The target was a peptide chain release factor family protein from Variovorax.

Target sequence: MAGYFEMEVIERSEGACDALKVLFRFIGNSVDKAEVVATTFDKALGDSTAETLLVPDAEQFDRLEAALRALDTLRQPAAYGAEADRPPLLRLTCYRDQRSSRHAVSEDDLAIEYFNARPHSDNFMFHSDSAVRLTHKATGTTTVSDGARSRHRNLTQARDMLNAKLAENPAPLHLNERSVRALRMRLPTLS

Starting minibinder sequence: MTKKEKLEKIAKEVLEFLVENGFEEEDLKIIPDPEEKALIFYGKKDGKEADIPLPFKNPSPENIEEVEYQMLRAKFRINAVERQ

Structure prediction before any mutation:
């Protein structure tokens, strides 16, 4: 059973965006295969502020989720000394794909927004509003998919993600500077 | 090295990566997007279109962590395009 890692910055800062890249690289170097199904890019910062990864391998997803949950700073006791608790930089939501057991949510319960994930210059091949943002009206639960160039495929993907999030009701993890330092130390050395 | 030269070197690495991953070199385009502060790499593989933004922020081949991040993003974006 595949799983999703939804990562986002809590505050839009250069430091939080750099932390997002560390988390992304940690996940990406820990799995055989992943897919970027959605990206939020902040034009003013020139960086991504959110990324959603699909990890098809259930065992790799489960191992990663457990490792990342151990770094959840909002559930750990305060540390003494120079490494005292720091404010969270990243929010991470982990949940499993539910496609084989799909839970039907009525379209009347959803707000659907189509948009251009790449609102670029005058090149018309990027003037497609194929990206989808779904919001479950009653809970505010939201998913985004921009991995396809078809509204239909992105809507199907975002609906599957939303159904999975609603079924699992996942509690987000929060990662701070200490968490990110621990992740960075686990990354392969580059030569 | 100038900022332009650094960006051109990274762009060459991305193009080589795309060709290694089966994109037809004749279909590849690099599209500057000043409003997104990015270069957009566009190509086709097996009839499926892909576009991969490379942000201008810290466009340096000596920033190895940034290069690795962008290459992983490109790889995983291609995987998303290939999934049906």

All structures and binding effects described here were predicted by computation, and none was measured in a laboratory.

## Mutant 1: E66L and R83H

Together, E66L and R83H were predicted to weaken binding, so the starting design remained the reference. In the binder's second helix, E66 had formed a salt bridge with target K21, while R83 had paired with target E35 and hydrogen-bonded to Q157. Removing these charges may have been costly, but the mutant could not be placed reliably, leaving its contacts unknown.

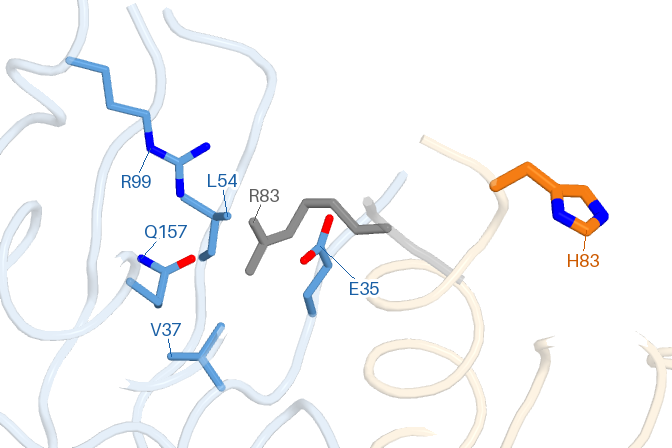
R83H, overlaid on the reference pose, with the old side chain gray, the new one orange, and target E35, V37, L54, R99 and Q157 blue. Here and below, any dashes link polar atoms that lie close in one sampled model; a bond that most other predictions lack is treated as absent in the text.

## Mutant 2: D51E and E65W

The modelled interface deteriorated with D51E and E65W, and neither was kept. On the binder's third strand, the longer E51 switched its salt bridge from target R149 to R118. In the second helix, W65 lay against target R25 and L190 but lost glutamate's salt bridges to R25 and R184, a plausible cost that could not be separated from D51E.

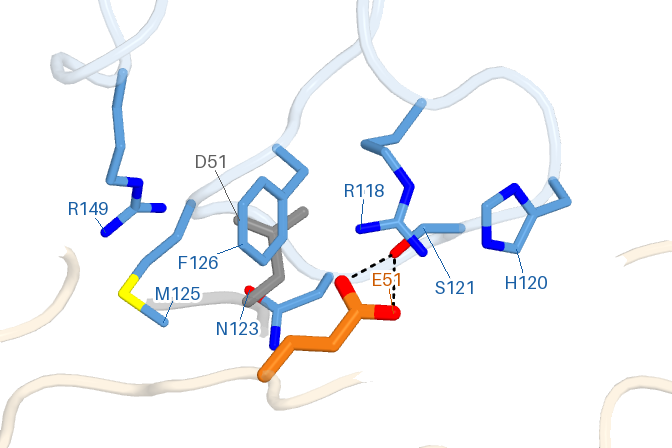
D51E beside target R118, N123, F126 and R149.

## Mutant 3: E35R

E35R left predicted binding about the same and was not adopted. Reversing this binder loop charge replaced a salt bridge to target K43 with one to D122 and added contact with H120, apparently an even trade.

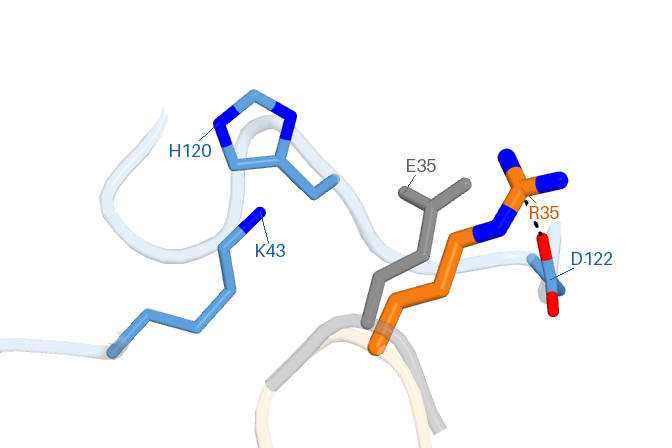
Binder change E35R with target K43, H120 and D122.

## Mutant 4: F76Y

Predicted binding was weaker with F76Y, so phenylalanine stayed. From the second helix, F76 had nestled among target F24, G28, A34, E35 and V36, sharing a backbone hydrogen bond with V36. Tyrosine bonded to the target's G28 backbone instead and lost its hold on V36, suggesting that accommodating the hydroxyl displaced the residue.

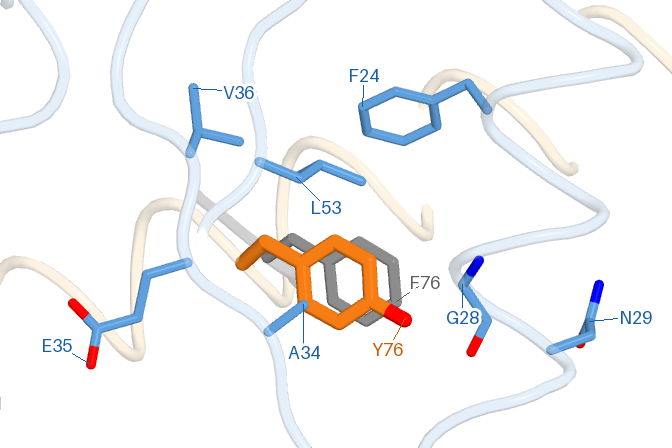
F76Y among target F24, G28, A34, E35 and V36.

## Mutant 5: P55T and I64T

P55T with I64T was predicted to strengthen binding, and this mutant became the reference. On the third strand, T55 touched target F41 as proline had, while in the second helix the smaller, more polar T64 only grazed target L190, against which isoleucine had rested. These contacts did not explain the gain or show which change produced it.

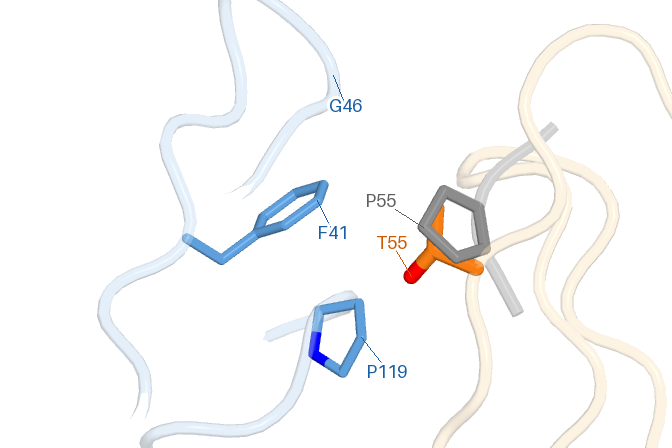
P55T near target F41, G46 and P119.

## Mutant 6: E36W and R83H

Combining E36W and R83H made little difference to predicted binding, and the reference stood. The binder's loop residue 36 exchanged contact with target H120 for F41, K43 and P119. Binder H83 hydrogen-bonded to target E35 but lacked arginine's salt bridge and its bond to Q157. Tryptophan's broader packing may have offset those losses.

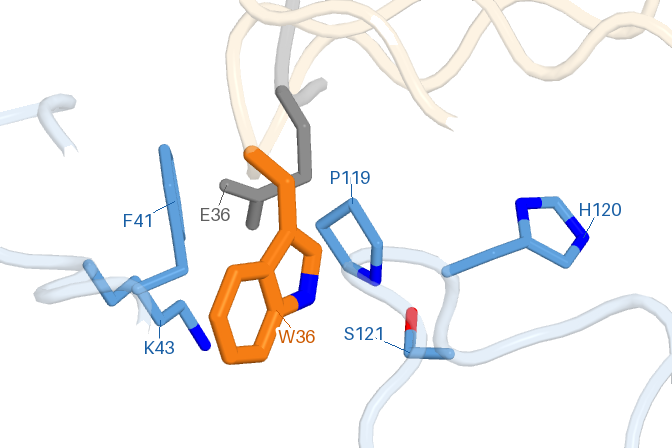
E36W with target F41, K43, P119 and H120.

## Mutant 7: G43Y

With G43Y, the modelled interface improved greatly, and the change was carried forward. Neither glycine nor tyrosine at this second-strand position made lasting contact with the target. Elsewhere, binder R77 gained contact with target V36, while links to target F126 and R149 were lost, so the contacts offered no clear explanation. Tyrosine suits a strand better than flexible glycine and may have steadied the binder's fold.

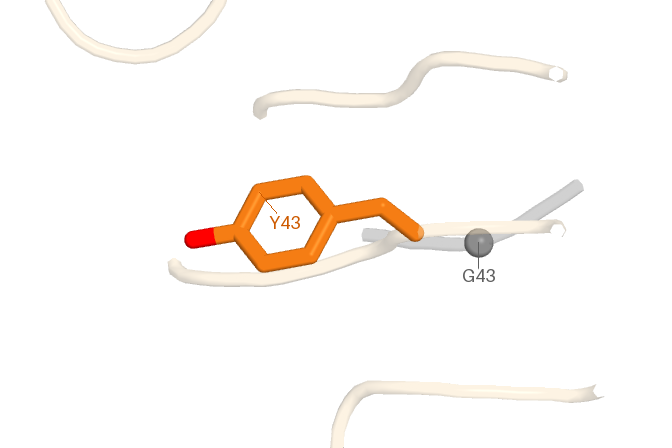
G43Y, with no target residue near enough to be drawn.

## Mutant 8: D51N

Predicted binding held roughly steady with D51N, which was not retained. In the current reference, binder D51 formed salt bridges with target R118 and R149. Neutral asparagine gave these up and settled against target M125 and F126, suggesting that packing could substitute for charge here.

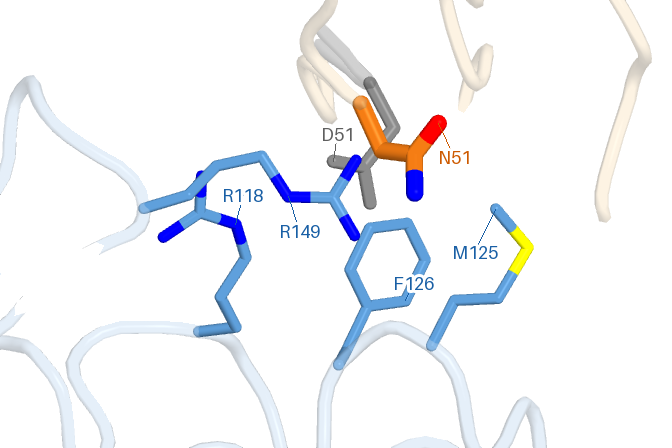
D51N beside target R118, M125, F126 and R149.

## Mutant 9: E68K and F76L

E68K and F76L left the modelled interface about as good as before, and the reference was unchanged. In the second helix, K68 put a positive charge beside target R25, where glutamate had made a salt bridge. Binder L76 lost contact with target G28 but preserved the other packing and the V36 backbone bond. Nearby, binder L72 now reached target F24 and G28, perhaps compensating.

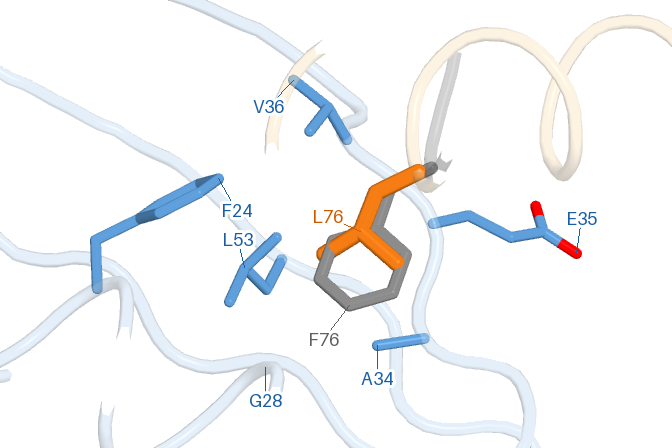
F76L among target F24, G28, A34, E35 and V36.

## Mutant 10: F56Y and R83K

The pair F56Y and R83K was predicted to weaken binding and was dropped. The binder's loop residue 56 only brushed target G46 with either ring, and K83 preserved the salt bridge to target E35. Binder P53 lost contact with target P119, but the changed positions themselves revealed no obvious cause.

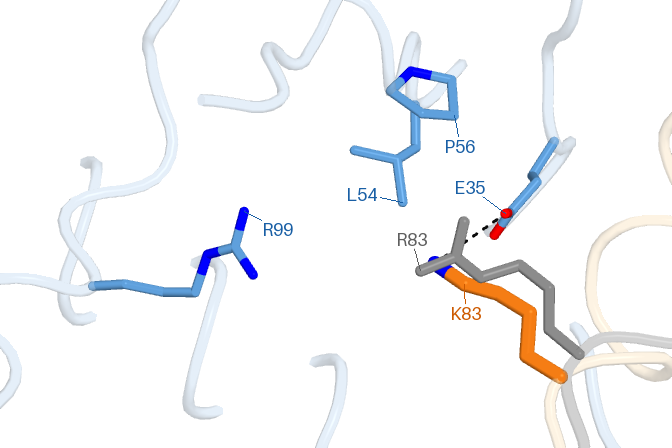
R83K with target E35, L54, P56 and R99.

## Mutant 11: F76V

F76V gave weaker predicted binding and was set aside. Valine kept the backbone bond to target V36 and reached L53 but lost G28, and binder R73 lost its hydrogen bond to target T39. Leucine had also lost G28, so the difference may lie in valine's smaller size or its branching next to the backbone, which suits helices poorly.

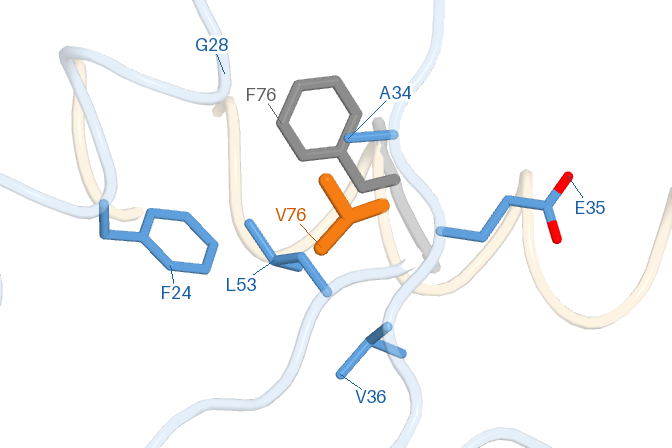
F76V among target F24, G28, V36 and L53.

## Mutant 12: E36H and F56Q

Under E36H and F56Q, the modelled interface deteriorated, and neither loop change was kept. Binder H36 traded contact with target S121 for packing against H120 and a hydrogen bond to its backbone. Binder Q56, like phenylalanine, hardly reached target G46. The cause was unclear, although both unfavorable mutants involving position 56 could reflect a role for F56 in shaping its loop.

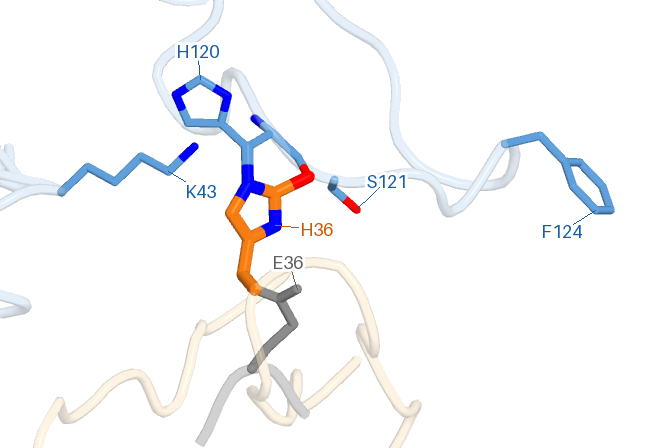
E36H near target K43, H120, S121 and F124.

## Mutant 13: P53W

P53W had no appreciable effect on predicted binding, so proline remained. On the third strand, tryptophan kept proline's contacts with target R118 and P119 and extended to S121 and F124, while binder E66 lost its salt bridge to target K21. Covering more of this target loop brought no evident net benefit.

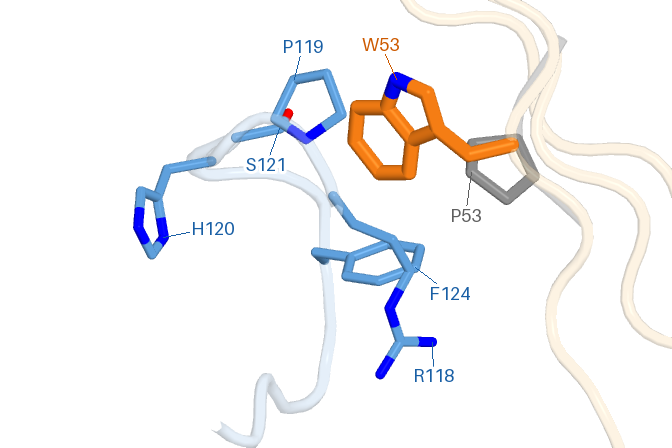
P53W with target R118, P119, S121 and F124.

## Mutant 14: E13R and T55P

Predicted binding was stronger with E13R and T55P, making this mutant the reference. Position 13, in the binder's first helix, had no persistent target contact before or after. The restored P55 kept threonine's contact with target F41 and added P119, and binder R77 gained a hydrogen bond to the target's V36 backbone. Proline's nonpolar ring may have suited F41 and P119, though an indirect contribution from E13R remained possible.

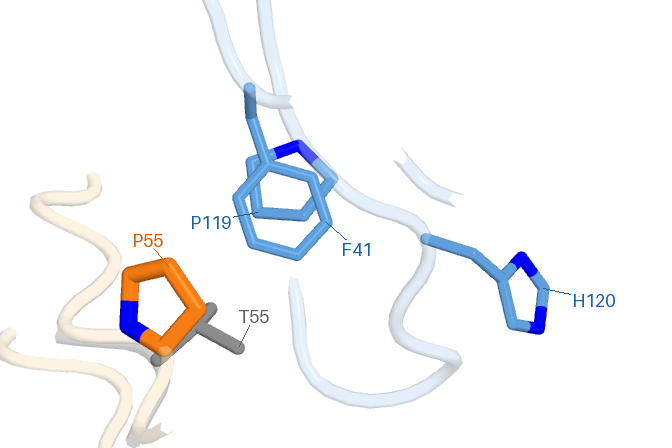
T55P beside target F41, P119 and H120.

## Mutant 15: E66R and E68N

The modelled interface deteriorated sharply with E66R and E68N, and both were discarded. Binder E66 had rested against target K21, whereas arginine paired with target D18 but brought a like charge close to K21. Binder N68 replaced the salt bridge to target R25 with a hydrogen bond. The whole binder shifted, and its first strand lost contacts with target S121 and N123. Removing both acids probably made the helix a poor match for this basic patch.

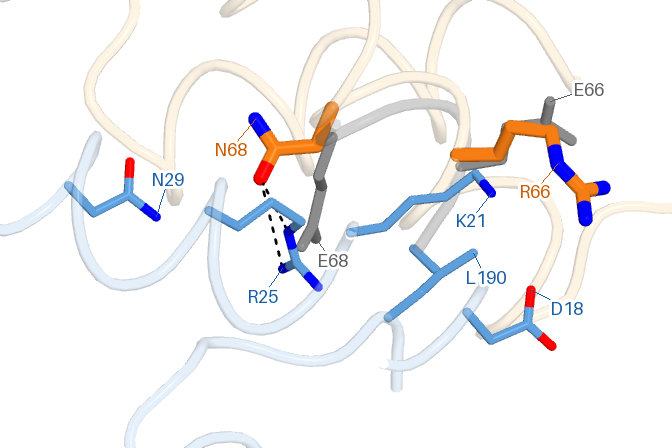
E66R and E68N with target D18, K21, R25, N29 and L190.

## Mutant 16: F76I

F76I was predicted to weaken binding and was not taken forward. Isoleucine retained most of phenylalanine's neighbors but lost contact with target G28 and the backbone bond to V36. As with valine, branching next to the backbone may have fitted this helical site poorly.

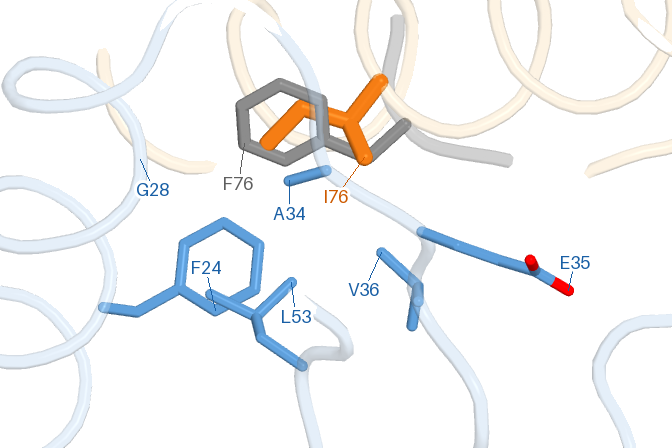
F76I among target F24, G28, A34, V36 and L53.

## The final design

Mutant 14 was the best design overall, with far stronger predicted binding than the start. It carried E13R, G43Y and I64T, position 55 having returned to proline.

Final sequence: MTKKEKLEKIAKRVLEFLVENGFEEEDLKIIPDPEEKALIFYYKKDGKEADIPLPFKNPSPENTEEVEYQMLRAKFRINAVERQ

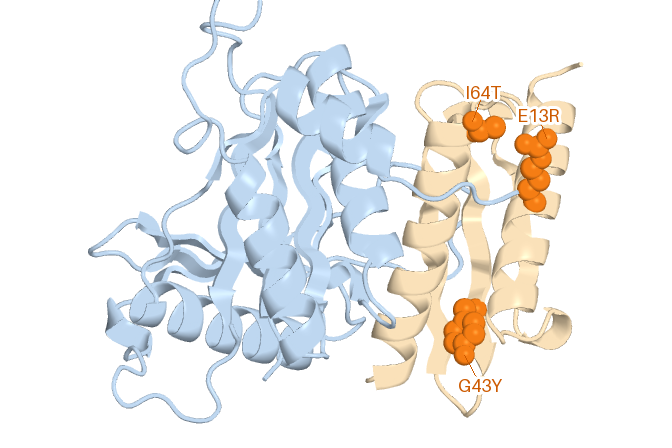
The final complex, with the target pale blue, the binder pale orange and side chains differing from the start as orange spheres.

The predictions favored a binder whose second helix combined aromatic packing with complementary charges. Binder Y69 lay against target K21, F24 and R25, and binder F76 filled the site around target F24, G28 and V36. Glutamates at 65, 66 and 68 faced the target's basic K21, R25 and R184, while arginines at 73, 77 and 83 paired with target E51, D146 and E35, respectively. On the strands, binder D33 and D51 supplied polar bonds to the target loop spanning R118 to F126, with binder Y42, P53 and P55 adding packing. Several of these positions, including 69, 73 and 77, were never varied, so their roles rested on modelled contacts alone.

Away from the interface, the predictions strongly favored tyrosine over glycine at 43. They disfavored tyrosine, valine or isoleucine at 76, although leucine was tolerated alongside E68K. They also gave no net reward to mutants that added tryptophan, and weighed most heavily against replacing the acids at 66 and 68 together with arginine and asparagine.